User: Which surface of the target, a PaaI family thioesterase from Burkholderiales, does this nanobody cover?

Target: MSTTHAFADHIGLRIVESRPGHSICTVTIAAHHLNPHGVVHGAVLFALADTGMGAAVYPQLRPDQSCTTISAQIGYLAAARAGELRCETSVVRLGRTVAHLESRVMCDGQPVATASGQYAITARPPP

Starting nanobody: EVQLQASGGGFVQPGGSLRLSCAASGATSSRATMGWFRQAPGKEREFVSAINMDDIEIHYYADSVKGRFTISRDNSKNTVYLQMNSLRAEDTATYYCAWVELTMGFKPTFYWGQGTQVTVSS

The two are predicted to dock like this:
Amino acid sequence: MSTTHAFADHIGLRIVESRPGHSICTVTIAAHHLNPHGVVHGAVLFALADTGMGAAVYPQLRPDQSCTTISAQIGYLAAARAGELRCETSVVRLGRTVAHLESRVMCDGQPVATASGQYAITARPPP
Amino acid sequence: EVQLQASGGGFVQPGGSLRLSCAASGATSSRATMGWFRQAPGKEREFVSAINMDDIEIHYYADSVKGRFTISRDNSKNTVYLQMNSLRAEDTATYYCAWVELTMGFKPTFYWGQGTQVTVSS
Repeated sequence: MSTTHAFADHIGLRIVESRPGHSICTVTIAAHHLNPHGVVHGAVLFALADTGMGAAVYPQLRPDQSCTTISAQIGYLAAARAGELRCETSVVRLGRTVAHLESRVMCDGQPVATASGQYAITARPPP
Repeated sequence: EVQLQASGGGFVQPGGSLRLSCAASGATSSRATMGWFRQAPGKEREFVSAINMDDIEIHYYADSVKGRFTISRDNSKNTVYLQMNSLRAEDTATYYCAWVELTMGFKPTFYWGQGTQVTVSS
């Protein structure tokens, strides 16, 4: 699924793959992604995970369902300064009322963050 | 714009079978879900069954129809079929085909066909 979103476009976030239960998102690191210490801002890493979770879960839901975030957590593992950030997200479990997702963010093959999220699955009446 | 043509409805006795079909034309996206919703008089429209139209085939069924209804697709014709077996009076409704496009972060867009009537009565 190719999707543009104003925030994602602004930071150069691309959805490379969006399939039921799995997604890949990328950002090519540029100067405007860096904090004052020259390291990728944690918000960029979280945006990759957050977008990746949506891109993985929504293609797996029934057409009359949607998700609302219960919680999402990110752990920052290493500094990233240049190169490509790649976030792979998987739906670990899609239950009847709750979904659990996990993301891993790599920078040129090295892990820089991991994330998890729990989402409530709710009915979305068709229009 | 996507246009949907549904057919196959009719009158049947309890325990009988019907097969609905729905063909989509004018679609510009290959990443969609097609499915069936139904609405009985005085009730809200409810989900029946759906199937992905992309590379990964996932079948969805409402609990009330599992084991009795089977959804299938022919992607070369952008067509879905709903085989309805062991029909009951409670299955009586107008059945609507839907083409559902989903973009990440946005609410889905539904395109609806005209309904086809299914009546199950002795």

Reply: It covers a helix carrying Tyr58 and Pro59, the following loop around Pro63, a strand leading to Pro20, and both chain ends. All structures and binding outcomes here are computed predictions, not measurements. Numbering is sequential along each chain, not an antibody scheme. Mutated residues are the binder's, and the residues they touch are the target's. Each variant is compared with the reference, the best design so far.

User: In CDR3, Leu102 packs against Tyr58 and Pro59, and Phe110 against Pro63, Pro126 and Pro127. Is leucine 102 to glycine with phenylalanine 110 to valine likely to harm binding?

Reply: Yes, likely very harmful. No reliable pose emerges. Both mutations remove nonpolar surface facing the target's rings, so either could be responsible.

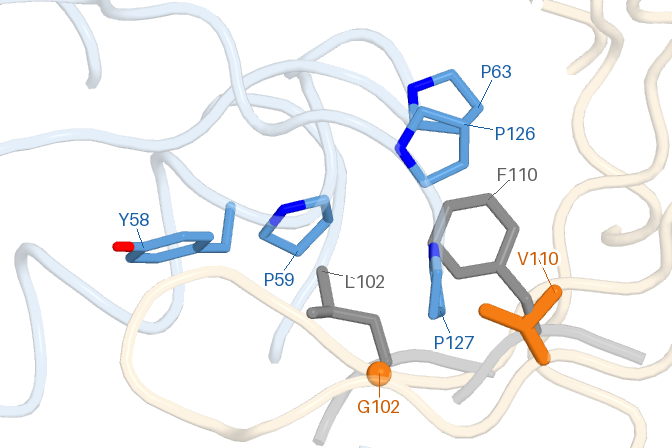
Leucine 102 to glycine and phenylalanine 110 to valine, overlaid near Tyr58, Pro63 and Pro126, with old side chains gray, new ones orange and target residues blue. In every panel, a dashed line is a polar contact in that particular model; the text goes by what most predictions agree on, which may be fewer bonds.

User: Thr33 in CDR1 touches Pro63, and Met104 in CDR3 touches Met1, Thr3 and Ile15. What's the likely effect of threonine 33 to isoleucine with methionine 104 to tryptophan?

Reply: Likely a large loss in binding. The complex cannot be placed confidently. Added bulk at either site may be the cause.

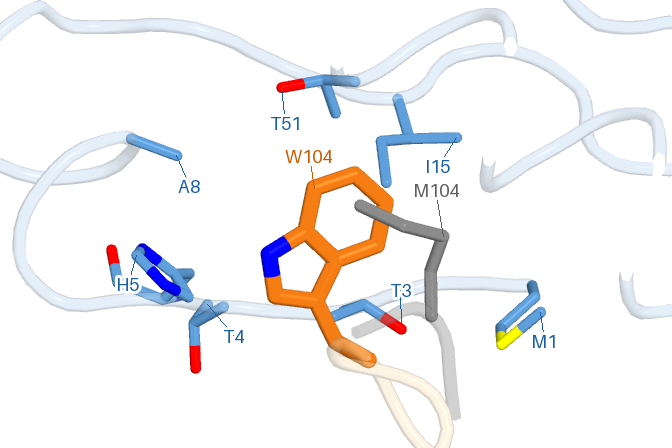
Methionine 104 to tryptophan, overlaid near Met1, Thr3 and Ile15.

User: Rate phenylalanine 110 to tryptophan alone, against those same three prolines, for affinity.

Reply: Strongly negative, most likely. With no dependable pose, contacts cannot explain why it fares badly in this background.

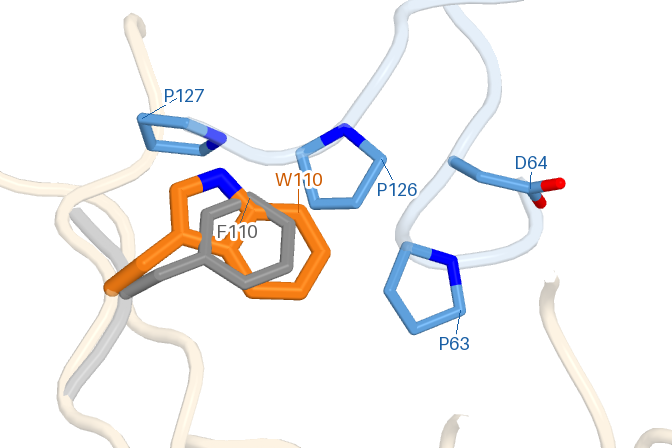
Phenylalanine 110 to tryptophan, overlaid near Pro63, Pro126 and Pro127.

User: Asn52 in CDR2 only grazes Pro20 and Pro59. Characterise the outcome of asparagine 52 to tyrosine.

Reply: Improved binding is predicted, making this the reference. Tyr52 rests on Pro20, which the binder's Ile56 releases. An aromatic face probably suits proline better than a small amide does.

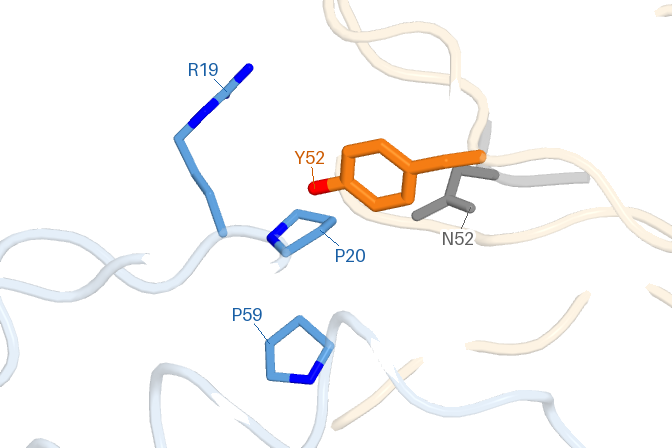
Asparagine 52 to tyrosine, with Arg19, Pro20 and Pro59.

User: Phe106 in CDR3 covers Ile15, Gly54, Ala55 and Tyr58. Should phenylalanine 106 to asparagine keep, gain or lose binding?

Reply: It is likely to lose a great deal. Asn106 retains only Tyr58, suggesting that this nonpolar patch needs a hydrophobic cover.

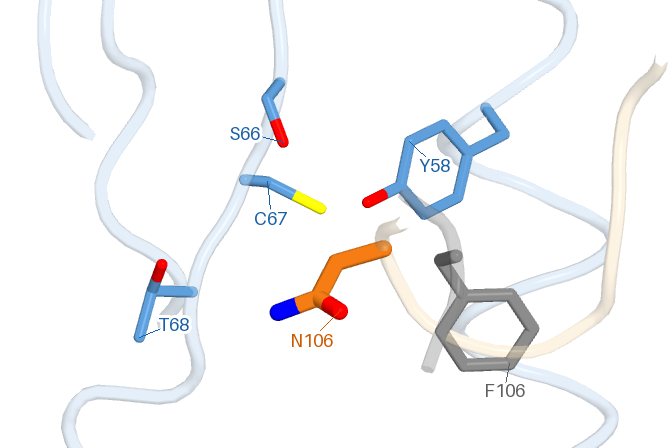
Phenylalanine 106 to asparagine, overlaid near Tyr58 and Ser66.

User: Pro108 in CDR3 touches Arg124. Give me a call on proline 108 to phenylalanine.

Reply: Indifferent; predicted binding is flat, so the reference stands. Phe108 reaches Tyr58 and Pro63 instead, apparently trading one packing site for another.

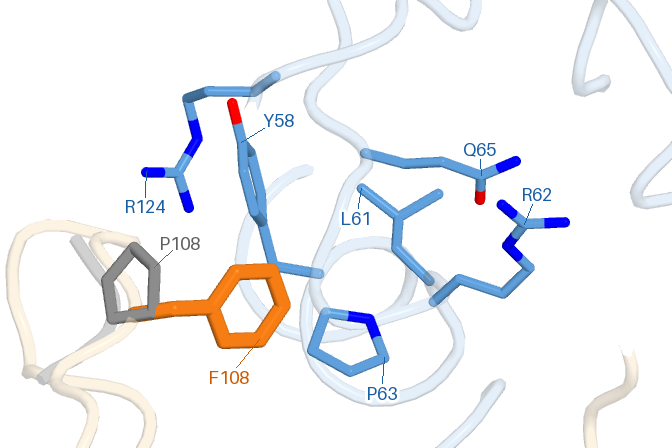
Proline 108 to phenylalanine, with Tyr58, Pro63 and Arg124.

User: Ile56 touches Arg19, Pro108 touches Arg124, and Phe110 meets the prolines. Is combining isoleucine 56 to glutamate, proline 108 to tyrosine and phenylalanine 110 to valine likely to be harmful?

Reply: Yes, severely, the model predicts, and it settles on no pose. Val110 appears in both this variant and an earlier collapse, making it suspect, but it is never tested alone.

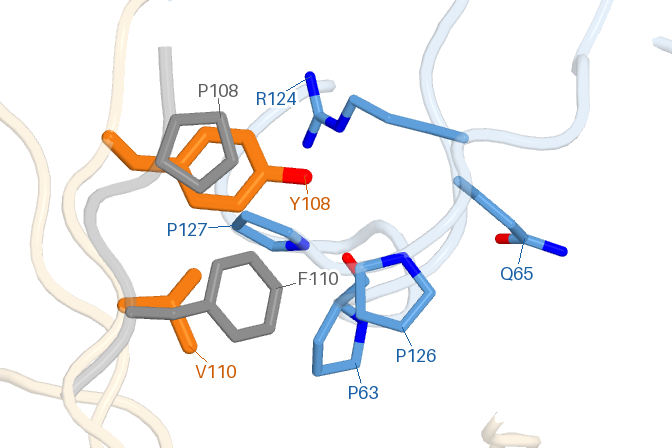
Proline 108 to tyrosine and phenylalanine 110 to valine, overlaid near Pro63, Arg124 and Pro126.

User: Phe106 still covers its nonpolar patch, and Pro108 meets Arg124. What's the likely effect of phenylalanine 106 to isoleucine with proline 108 to arginine?

Reply: Likely a gain in binding, and both carry into the new reference. Ile106 holds Gly54 and Tyr58. Arg108 lies against Tyr58 and Pro63 and hydrogen-bonds to the backbone of Arg62, Pro63 and Gln65. Those bonds plausibly help, though this pair does not isolate them.

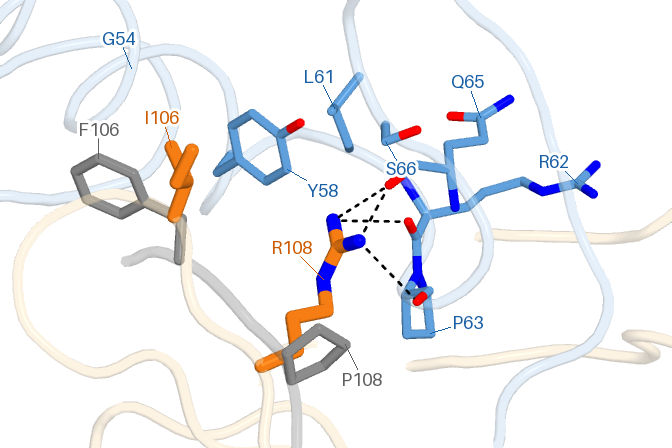
Phenylalanine 106 to isoleucine and proline 108 to arginine, with Gly54, Tyr58, Arg62, Pro63 and Gln65.

User: With Arg108 bonded to that loop, rate arginine 108 to tryptophan for affinity.

Reply: Strongly negative, most likely. Trp108 keeps the packing, but only the bond to Gln65 survives. Arginine's guanidinium can donate to several backbone carbonyls at once, which an indole probably cannot replace.

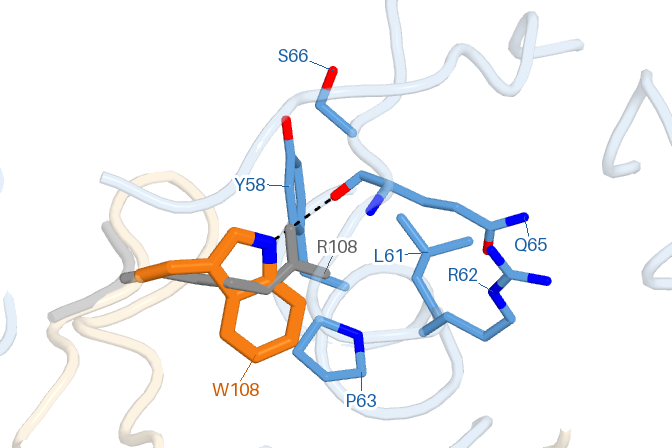
Arginine 108 to tryptophan, with Tyr58, Arg62, Pro63 and Gln65.

User: Tyr52 rests on Pro20, and Leu102 on Tyr58 and Pro59. Characterise tyrosine 52 to phenylalanine with leucine 102 to tyrosine.

Reply: Impaired binding is predicted. Both keep their partners, while the binder's Thr33 loses Pro63 and its Tyr60 stops packing on Gln60. The binder may shift slightly, but neither mutation can be singled out.

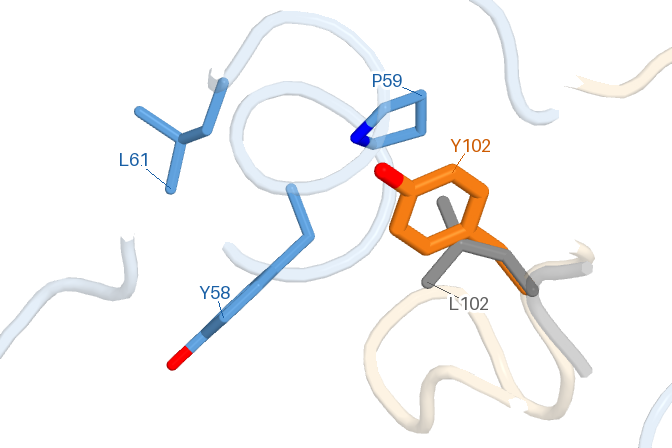
Leucine 102 to tyrosine, with Tyr58, Pro59 and Leu61.

User: Ile56 now just brushes Arg19 and Pro20, while Ile106 covers Gly54 and Tyr58. Should isoleucine 56 to leucine with isoleucine 106 to proline keep, gain or lose binding?

Reply: It is likely to lose binding. Leu56 engages Arg19 and Pro20. Pro106 keeps Tyr58, adding a backbone hydrogen bond, but leaves Gly54, and the binder's Leu102 loses Tyr58. Thinner coverage of the helix may outweigh the gains.

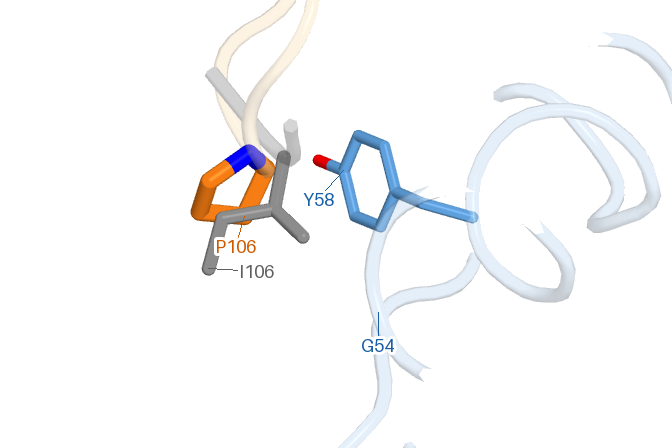
Isoleucine 106 to proline, with Gly54 and Tyr58.

User: Met104 currently touches Thr3 and Thr4. Your call on methionine 104 to leucine?

Reply: Indifferent; expected binding barely moves, and methionine stays. Leu104 keeps Thr4, so a similarly sized hydrophobic residue seems adequate.

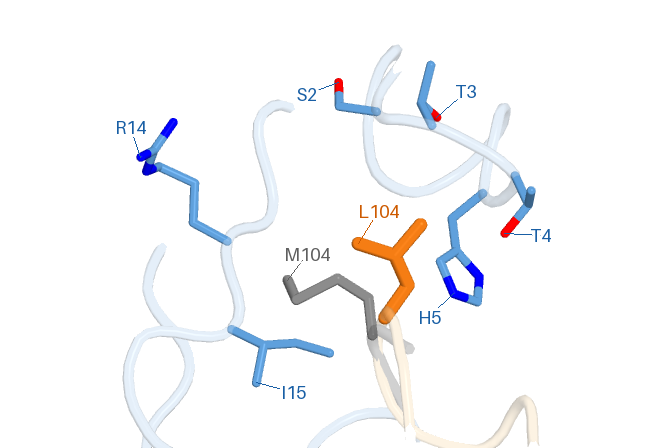
Methionine 104 to leucine, with Thr3, Thr4 and Ile15.

User: Ile58 in CDR2 touches Pro20, Thr103 in CDR3 has no lasting contact, and Phe110 meets the prolines. Is combining isoleucine 58 to leucine, threonine 103 to aspartate and phenylalanine 110 to tryptophan likely to be harmful?

Reply: No, likely beneficial, and all three join the reference. Leu58 keeps Pro20, Asp103 makes no stable contact, and Trp110 adds Asp64 to the prolines. The binder's Arg31 gains a hydrogen bond to Ser18. Trp110 fares badly alone in the starting design, so its effect seems to depend on its surroundings, and no single mutation earns the credit.

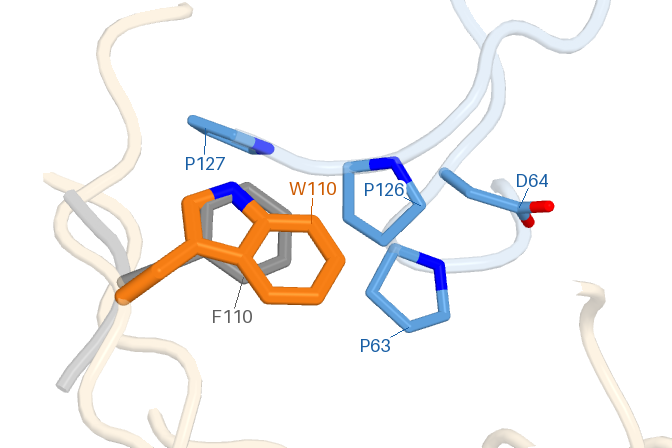
Phenylalanine 110 to tryptophan, with Pro63, Asp64, Pro126 and Pro127.

User: Met104 now spans Met1, Ile15, Glu17 and Ser18, and Ile106 covers Gly54 and Tyr58. What's the likely effect of methionine 104 to leucine with isoleucine 106 to phenylalanine?

Reply: Likely no real change, so neither is adopted. Leu104 touches Thr3 and Ile15, and Phe106 adds Ala55. Both sites seem to tolerate these hydrophobic exchanges.

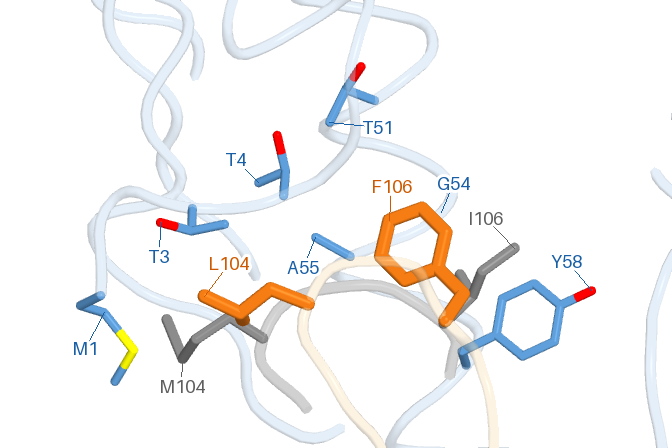
Methionine 104 to leucine and isoleucine 106 to phenylalanine, with Thr3, Gly54, Ala55 and Tyr58.

User: Leu102 sits on Tyr58 and Pro59, and Arg108 bonds to the loop backbone. Rate leucine 102 to glutamate with arginine 108 to tyrosine.

Reply: Strongly negative, most likely. Glu102 loses Pro59, and Tyr108 abandons the loop for Arg124. Both the charge on a nonpolar surface and the missing hydrogen bonds could contribute.

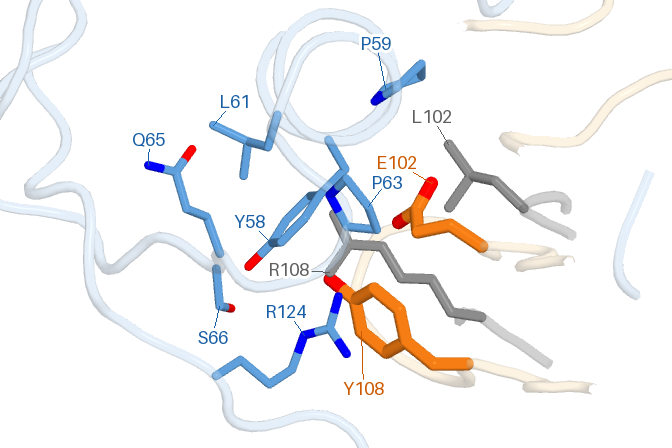
Leucine 102 to glutamate and arginine 108 to tyrosine, with Tyr58, Pro59, Pro63 and Arg124.

User: Characterise isoleucine 106 to phenylalanine alone, over Gly54 and Tyr58.

Reply: Essentially unchanged binding is predicted, and isoleucine stays. Phe106 adds Ile15 and Ala55, while the binder's Met104 loses Glu17 and Ser18. The tie suggests that Arg108 drives the earlier paired gain.

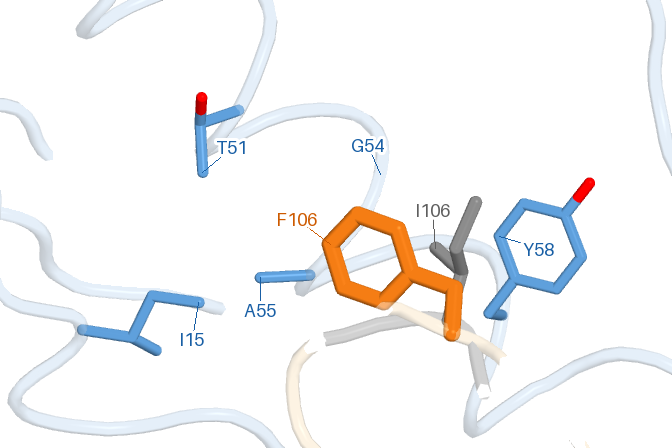
Isoleucine 106 to phenylalanine, with Ile15, Gly54, Ala55 and Tyr58.

User: Met104 lies along the strand at Ile15, and Arg108 holds the loop. Should methionine 104 to serine with arginine 108 to tyrosine keep, gain or lose binding?

Reply: It is likely to lose heavily. Ser104 hydrogen-bonds to the backbone of Ser2 and Thr3, while Tyr108 keeps only the Gln65 bond. Losing arginine again is the likelier cause, though serine may contribute.

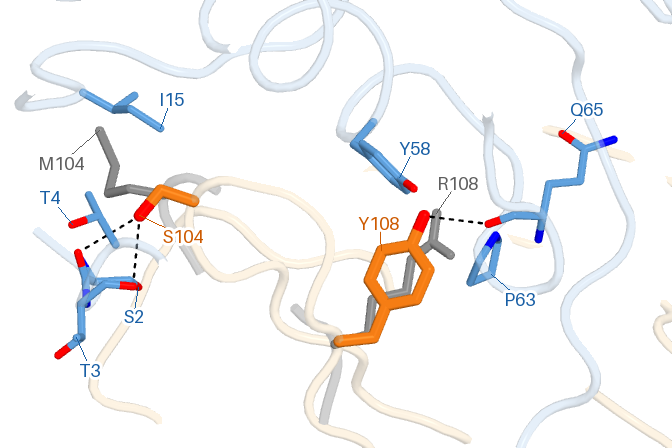
Methionine 104 to serine and arginine 108 to tyrosine, with Ser2, Thr3, Tyr58 and Gln65.

User: Which design is best overall?

Reply: The one carrying Tyr52, Leu58, Asp103, Ile106, Arg108 and Trp110. It is predicted to bind far better than the start, with a confidently modelled interface.

Final nanobody: EVQLQASGGGFVQPGGSLRLSCAASGATSSRATMGWFRQAPGKEREFVSAIYMDDIELHYYADSVKGRFTISRDNSKNTVYLQMNSLRAEDTATYYCAWVELDMGIKRTWYWGQGTQVTVSS

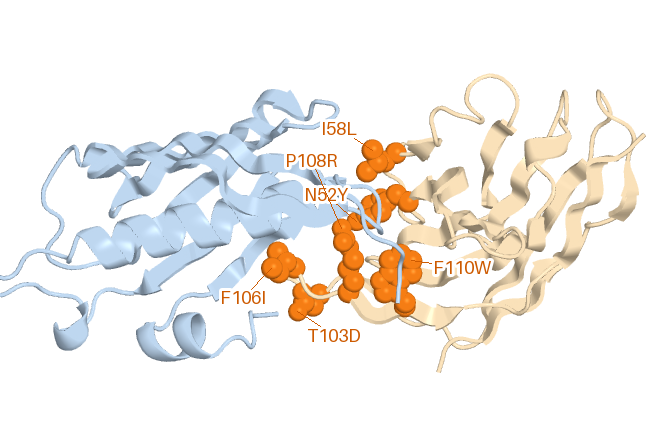
The whole final complex, with the target pale blue, the binder pale orange and side chains that differ from the start as orange spheres.

User: What does this target want from a binder?

Reply: The predictions favor nonpolar cover for its rings, plus hydrogen bonds to its loop backbone. On the binder, that means arginine at 108 for the loop around Pro63, isoleucine or phenylalanine at 106 and leucine at 102 for the helix around Tyr58, and tyrosine at 52 for Pro20. Position 104 accepts methionine or leucine. Position 110 suits an aromatic against the prolines, with tryptophan favored only alongside other changes. Framework Phe37, Phe47, Tyr60 and Trp112 also make contact but are untested.

The predictions argue against asparagine at 106 and against trading Arg108 for an aromatic. Glycine or glutamate at 102, proline at 106 and valine at 110 also look risky, though each is seen only in combination.